The target is SecB from Alphaproteobacteria, a chaperone of bacterial protein export. The site spans a stretch of β-sheet, its adjoining loops and the neighbouring helices, and the starting design, a 94-residue minibinder, meets it mainly through its second and third helices. All structures and effects on binding are computed predictions, not measurements.

Target sequence: MTNTSEPAEVTLNMQYIRDMSLEVPHAPEIFSKLNSQPKLNVDLNIDVNKLNENNFEVTLNLRIDADINEEKLFIFELAYAAACTVQLPEEKLEPVLFIEIPKLLFPYARQIISSNLANAGLPPLMLTPVDFAAVYRSKKEQIIKPN

Starting binder sequence: SEKERKVREFIKKSREIVSEYEKKAEKGEVITDQQQQQLHAIAWGLVIAMINVKDKELDKQMKPLHDRTYALIKIQRNLRKAQFRKEYAEKKNN

In silico complex, binder last:
């Protein structure tokens, strides 16, 4: 995020939920089995969609699967997005789109997930901080495996 | 240029993979996690190429393929959910 003393090189024009779902497939019976700590699997994917020369949609896709005693407690999916204008040199576009903007979106996504789980009577979920630079580097290494 | 040649090869290979997985989705077949990650990698590669190679003819090829790839990713998520619900209903009857 740039200081307010510069012209806006990155503008988040709007933020929104593209898609959200929460399922508790074994309700109500599973709630009587909350005597152990759930096992969580968190999958995070960043989707970038170029709308035109300087406009992009950046979506933070989160999927959380929670199991208790090998039974599904819940499945939460969230696609949280921003429509943004990015006026930066070519070499800065990827880091902004795949690292900085997702980093800005994550606290909002975390709060949406936390509040919806609480409203559903489910145990609190404390998402750990995400190193988006490491995520970017790791996923970029997976992009091209032609054979 | 070399960059353009690599992007054209990536487009060709990506199109083949996406087409193959579209056929699987039409049959209701759930792809593996590794295949799903491959679709995500294709989507990333296409948008990165559109950012780095400012060629309008290549963009005309890449943008629809990118749209197809994301549509397929969503279809596969829904197929996987449906498979899970079916398996749960079967277990509940036991």
């Amino acid at each position: 995020m740039t200081n307010t003393s510069e012209p806006a090189e990155v503008t988040l024009n709007m933020q929104y939920i593209r898609d959200m779902s929460l399922e508790v497939p074994h309700a109500p019976e599973i709630f009587s089995k909350l005597n152990s700590q759930p096992k969580l699997n968190v999958d995070l994917n960043i989707d970038v969609n170029k709308l035109n020369e300087n406009n992009f949609e950046v979506t933070l896709n989160l999927r959380i699967d929670a199991d208790i005693n090998e039974e599904k407690l819940f499945i939460f999916e969230l696609a949280y997005a921003a429509a943004c204008t990015v006026q930066l040199p070519e070499e800065k576009l990827e880091p902004v789109l795949f690292i900085e903007i997702p980093k800005l979106l994550f606290p909002y996504a975390r709060q949406i997930i936390s509040s919806n789980l609480a409203n559903a009577g489910l145990p609190p979920l404390m998402l750990t901080p995400v190193d988006f630079a490491a995520v970017y580097r790791s996923k970029k290494e997976q992009i091209i495996k032609p054979n | 240029s070399e960059k353009e040649r690599k992007v054209r090869e990536f487009i060709k290979k990506s199109r083949e993979i996406v087409s193959e997985y579209e056929k699987k989705a039409e049959k209701g077949e759930v792809i593996t996690d590794q295949q799903q990650q491959q679709l995500h990698a294709i989507a990333w590669g296409l948008v990165i190429a559109m950012i780095n190679v400012k060629d309008k003819e290549l963009d005309k090829q890449m943008k629809p393929l990118h749209d197809r790839t994301y549509a397929l990713i969503k279809i596969q998520r829904n197929l996987r959910k449906a498979q899970f619900r079916k398996e749960y209903a079967e277990k509940k009857n036991n």

## Variant 1

V47→G + I51→L + Y88→H improves predicted binding over the starting design. Binder L51 keeps isoleucine's contacts with target F56, L93 and L97 and adds E94 and F98. G47 gives up most of the packing against target V48 and F98, while H88 stays against target P25 and H26 without tyrosine's hydrogen bonds. Leucine may fit this hydrophobic patch better, but its effect is not isolated. The variant becomes the parent sequence.

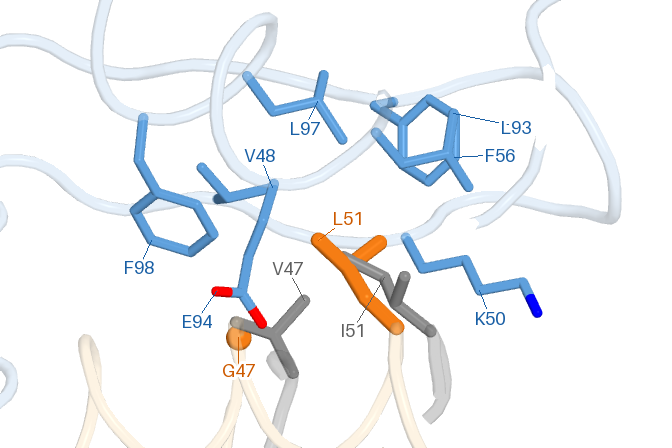
I51→L and V47→G near target V48, F56, L93, L97 and F98, with old side chains gray, new ones orange and target residues blue. Each close-up shows one of several predicted models, with close polar atoms joined by dashes; the text goes by what most predictions agree on, which may be fewer bonds.

## Variant 2

With K63→L, predicted affinity is diminished relative to the parent sequence. Both side chains only graze target N49 and K50, so the contacts do not explain the loss. Binder K63 is kept.

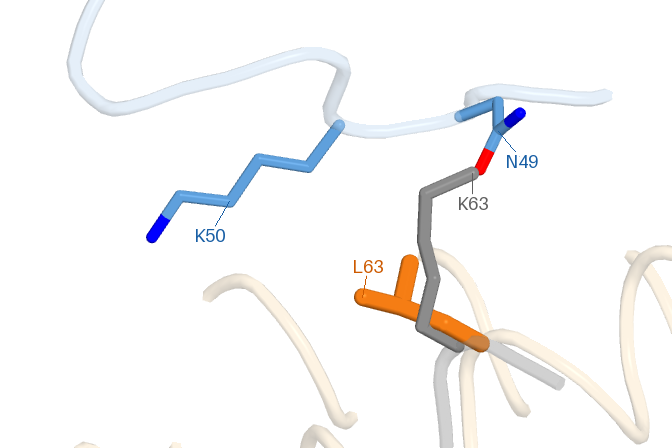
K63→L beside target N49 and K50.

## Variant 3

For Q37→F, the prediction is much weaker binding. The glutamine lightly touches target D43, N45 and K139, whereas the ring packs against D43, and binder I48 loses contact with target E94. A nonpolar ring probably suits this polar surface poorly. Q37 stays.

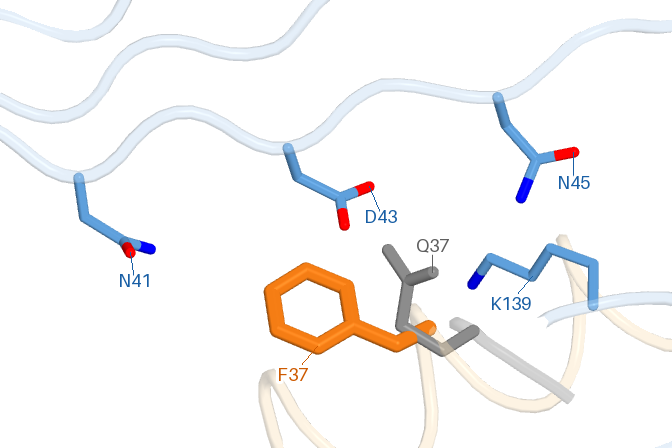
Q37→F with target N41, D43, N45 and K139.

## Variant 4

Once W44→F + N52→K + K81→H is made, the binder is expected to grip more tightly than the parent sequence. Binder F44 loses target I46 but retains F98, Y136, K139, K140 and I143. K52 turns a hydrogen bond with target E94 into a salt bridge, although it lies near the like charge of target K140.

Binder H81 trades a hydrogen bond to target S21 and a salt bridge to E77 for packing on E23, I75 and E77, with a hydrogen bond to the last. No single mutation can be credited, and all three enter the parent sequence.

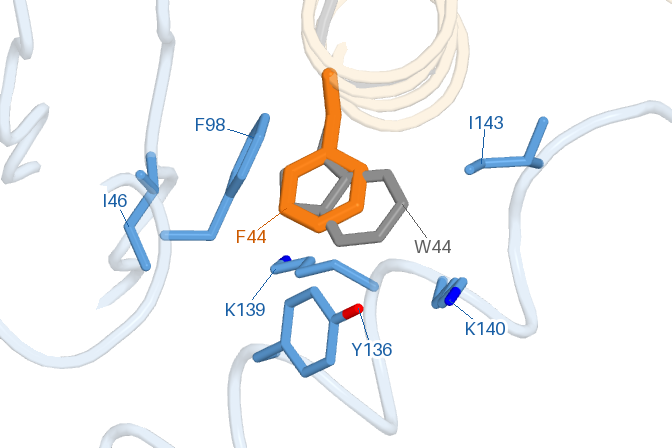
W44→F among target I46, F98, Y136, K139, K140 and I143.

## Variant 5

H88→Y leaves predicted binding about level with the parent sequence. Either ring rests on target H26 and hydrogen-bonds to E29, which may make the loss of contact with P25 unimportant. This reversal hints that the gain in variant 1 arose at binder positions 47 or 51. H88 remains.

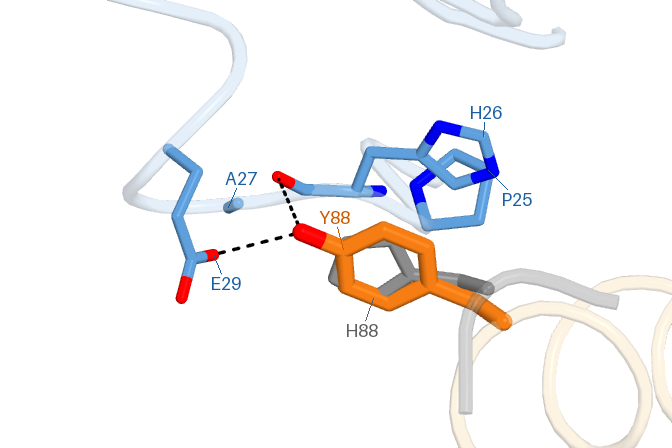
H88→Y near target P25, H26, A27 and E29.

## Variant 6

Predicted affinity is sharply diminished by F44→E + D67→T + F84→Q. Binder E44 retains only target K139, Q84 keeps P25 but loses K72 and I75, and T67 loses a marginal contact with target N49. Replacing two well-packed rings with polar groups is the likely cost, though their shares are unknown. The parent sequence is unchanged.

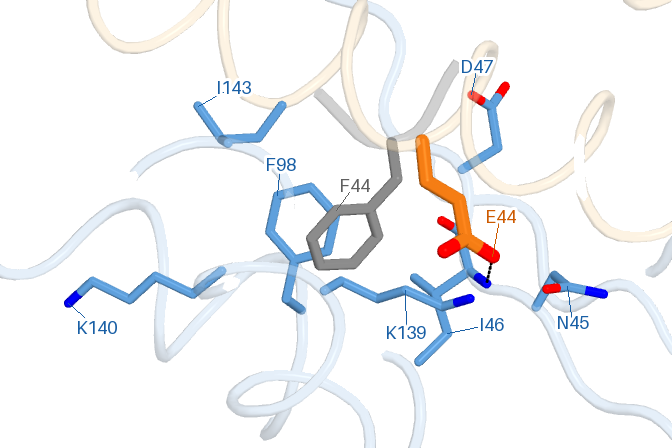
F44→E with target I46, F98, K139, K140 and I143.

## Variant 7

The prediction for Q38→Y + G45→Q + K54→L is reduced binding. Binder position 38 has no steady contact either way, and L54 forfeits the salt bridge to target E90. Q45 brushes target K139 and K140, while binder F44 loses target I143. The missing charge pair or crowding beside F44 could be responsible. None is retained.

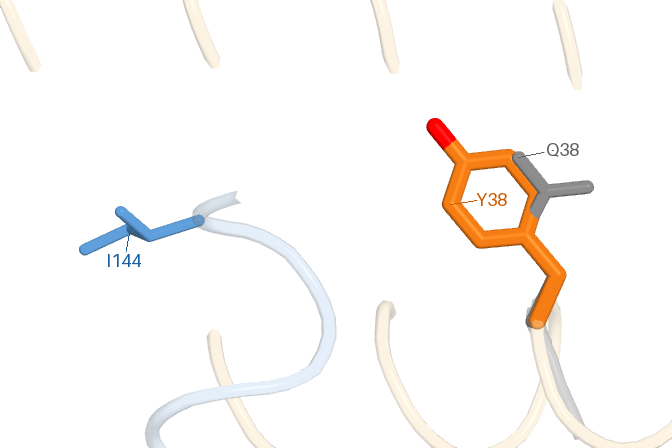
Q38→Y and target I144.

## Variant 8

With L51→W, the binder is expected to hold the target far more loosely. Tryptophan contacts target E90, L93 and E94 but loses the hydrophobic F56, L97 and F98. It appears too bulky for the space leucine fills, and L51 is kept.

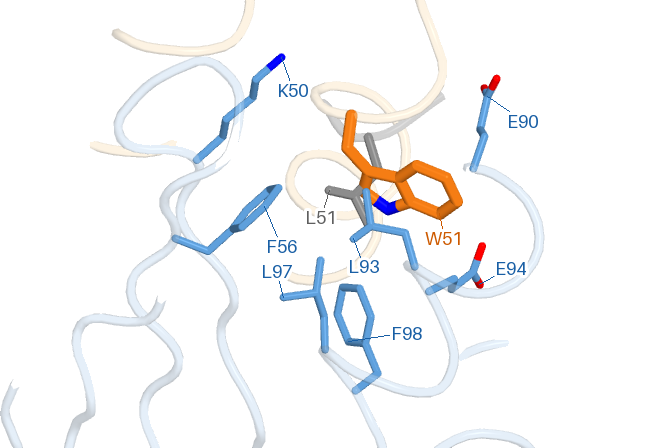
L51→W among target F56, E90, L93, E94, L97 and F98.

## Variant 9

F44→S + H66→F + H81→K makes predicted binding deteriorate greatly. Binder S44 hydrogen-bonds to the backbone of target I46 but keeps only K139 of the ring's partners. F66 packs on target D47 without histidine's hydrogen bond, while K81 regains its bonds to target S21 and E77. As in variant 6, losing the ring at position 44 is a plausible cause. The variant is discarded.

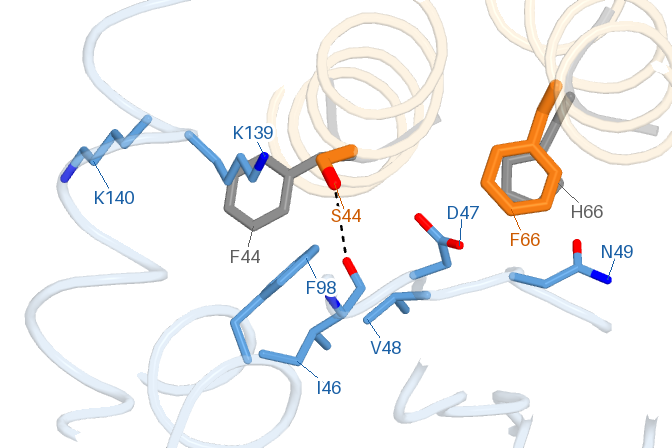
F44→S and H66→F near target I46, D47, N49, F98 and K139.

## Variant 10

Predicted affinity falls steeply with G47→L, and the complex can no longer be modelled with confidence. Binder G47 lies just within reach of target V48 and F98. Valine fitted here in the starting design, so the longer leucine may exceed the available room. Glycine stays.

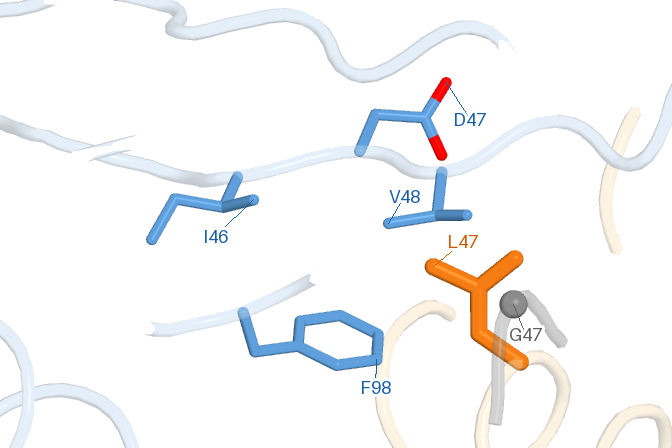
G47→L with target I46, D47, V48 and F98.

## Variant 11

For R5→K, the prediction is essentially no effect on binding. This first-helix position keeps its positive charge and makes no lasting target contact with either residue. The parent sequence retains R5.

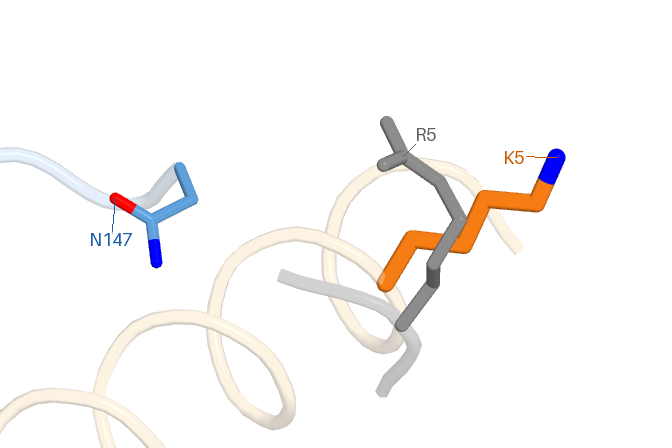
R5→K and target N147.

## Variant 12

Once A41→K + R85→Q + H88→V is made, a looser grip is expected. Binder K41 contacts target Q142 as alanine does. Q85 reduces the salt bridge with target E23 to a hydrogen bond, and V88 loses target H26 and E29. Weaker pairing with these glutamates may explain the decline, and the mutations are dropped.

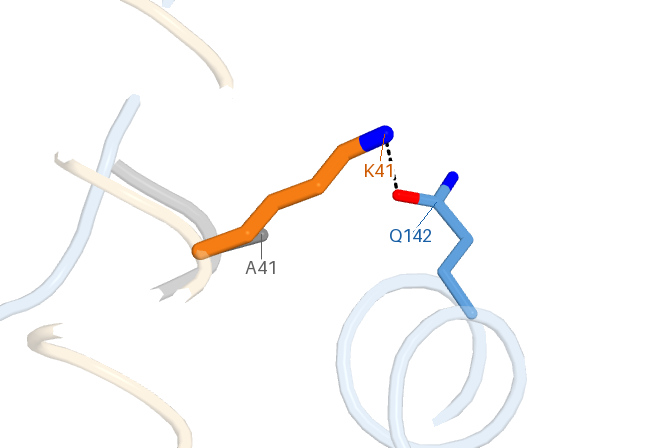
A41→K beside target Q142.

## Variant 13

Under D67→N, predicted binding holds steady. Acid and amide alike make only slight contact with target N49, so the charge seems to matter little. Binder D67 is kept.

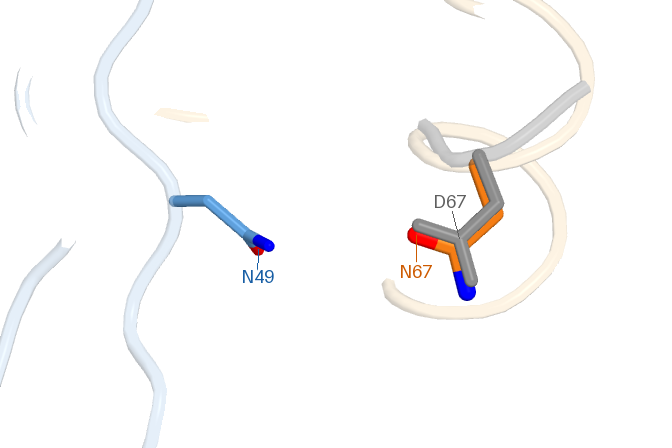
D67→N beside target N49.

## Variant 14

With A43→R, predicted affinity is improved over the parent sequence. Alanine scarcely reaches target D47, whereas the long, positive arginine forms a salt bridge with it, the likely source of the gain. Binder Y70 also shifts its hydrogen bond from target N61 to D19. R43 joins the parent sequence.

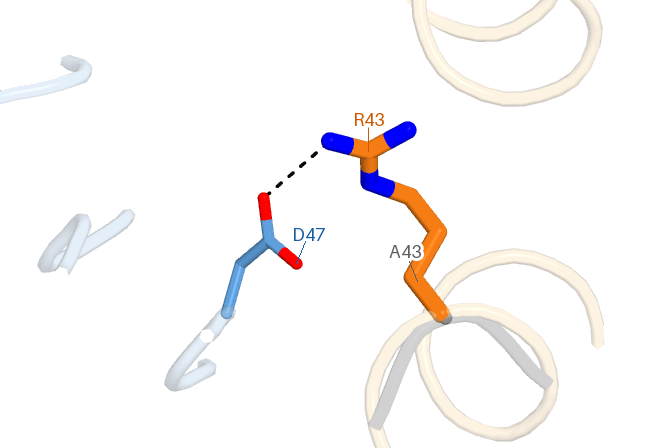
A43→R and target D47.

## Variant 15

The prediction for L51→M + K52→L + K63→R is weaker binding. Binder M51 loses target F56, and L52 cannot form the salt bridge to target E94. R63 preserves the hydrogen bond that binder K63 now makes to the backbone of target K50, so the first two mutations are the likelier causes. The parent sequence stands.

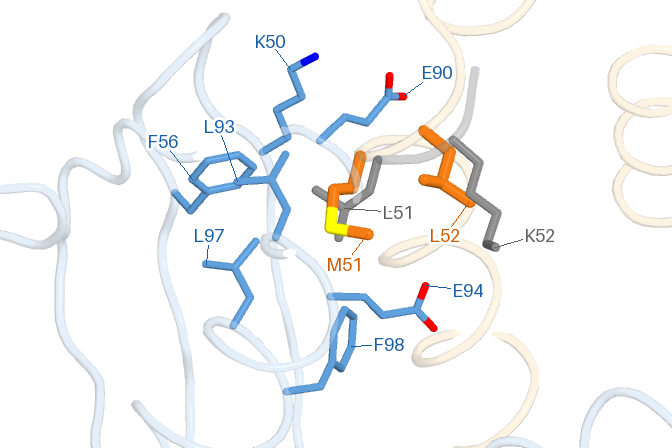
L51→M and K52→L near target F56, E90, L93, E94, L97 and F98.

## Variant 16

After H40→S + G45→A + K92→N, the binder is expected to grip much less tightly. Binder S40 largely withdraws from target N45, and N92 loses the salt bridge to target E29. A45 gains packing on target I143, which may either fail to compensate or crowd the interface. None is carried forward.

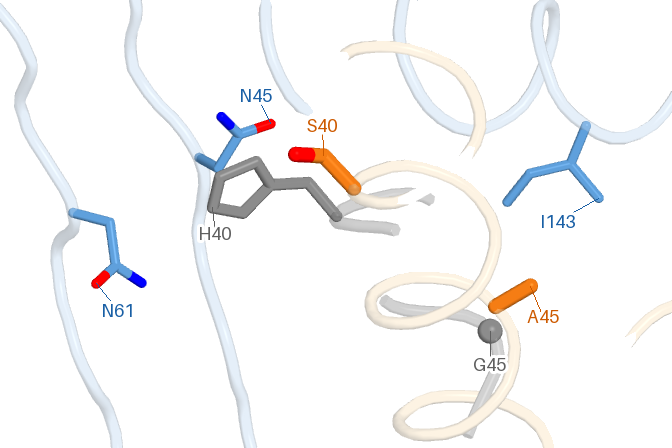
H40→S and G45→A with target N45, N61 and I143.

## Variant 17

D33→S + R80→I + F84→L leaves predicted binding roughly unchanged. Binder L84 covers target P25, K72 and I75 as phenylalanine does. S33 loses a salt bridge to target R63, and I80 loses one to target E77 but also removes a positive charge near target R63, so the effects may partly cancel. The parent sequence is kept.

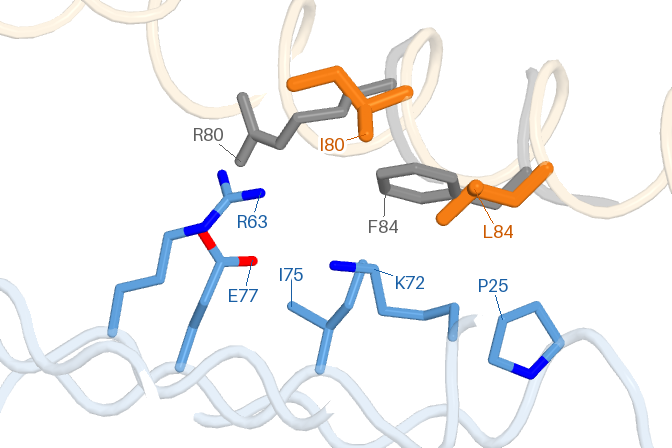
F84→L and R80→I near target P25, R63, K72, I75 and E77.

## Final design

Variant 14 is the best design overall, carrying A43→R + W44→F + V47→G + I51→L + N52→K + K81→H + Y88→H. Its predicted binding is far better than that of the starting design, and its interface is modelled with confidence.

Final binder sequence: SEKERKVREFIKKSREIVSEYEKKAEKGEVITDQQQQQLHAIRFGLGIAMLKVKDKELDKQMKPLHDRTYALIKIQRNLRHAQFRKEHAEKKNN

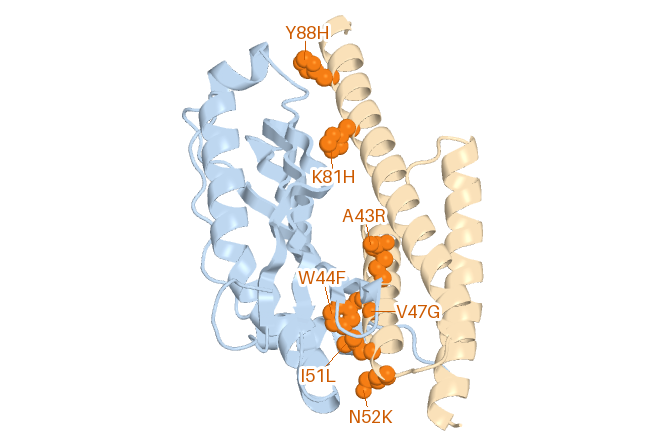
The final complex, with the target pale blue, the binder pale orange and side chains that differ from the start as orange spheres.

## What the target asks of a binder

On the binder's second helix, the predictions favor closely fitted hydrophobic packing: an aromatic ring at position 44 against target F98, Y136 and I143, leucine at 51 against target F56, L93, L97 and F98, and a small residue at 47. On the third helix, position 84 accepts phenylalanine or leucine against target P25 and I75, and position 88 accepts histidine or tyrosine beside target H26 and E29.

Around these contacts, they favor positive side chains facing the target's acids, most clearly binder R43 with target D47. Binder K52, K54, R85 and K92 pair with target E94, E90, E23 and E29, respectively, although their support comes only from combined mutations.

The predictions argue against leucine at binder positions 47 and 63, tryptophan at 51, phenylalanine at 37 and, less directly, polar replacements for the ring at 44.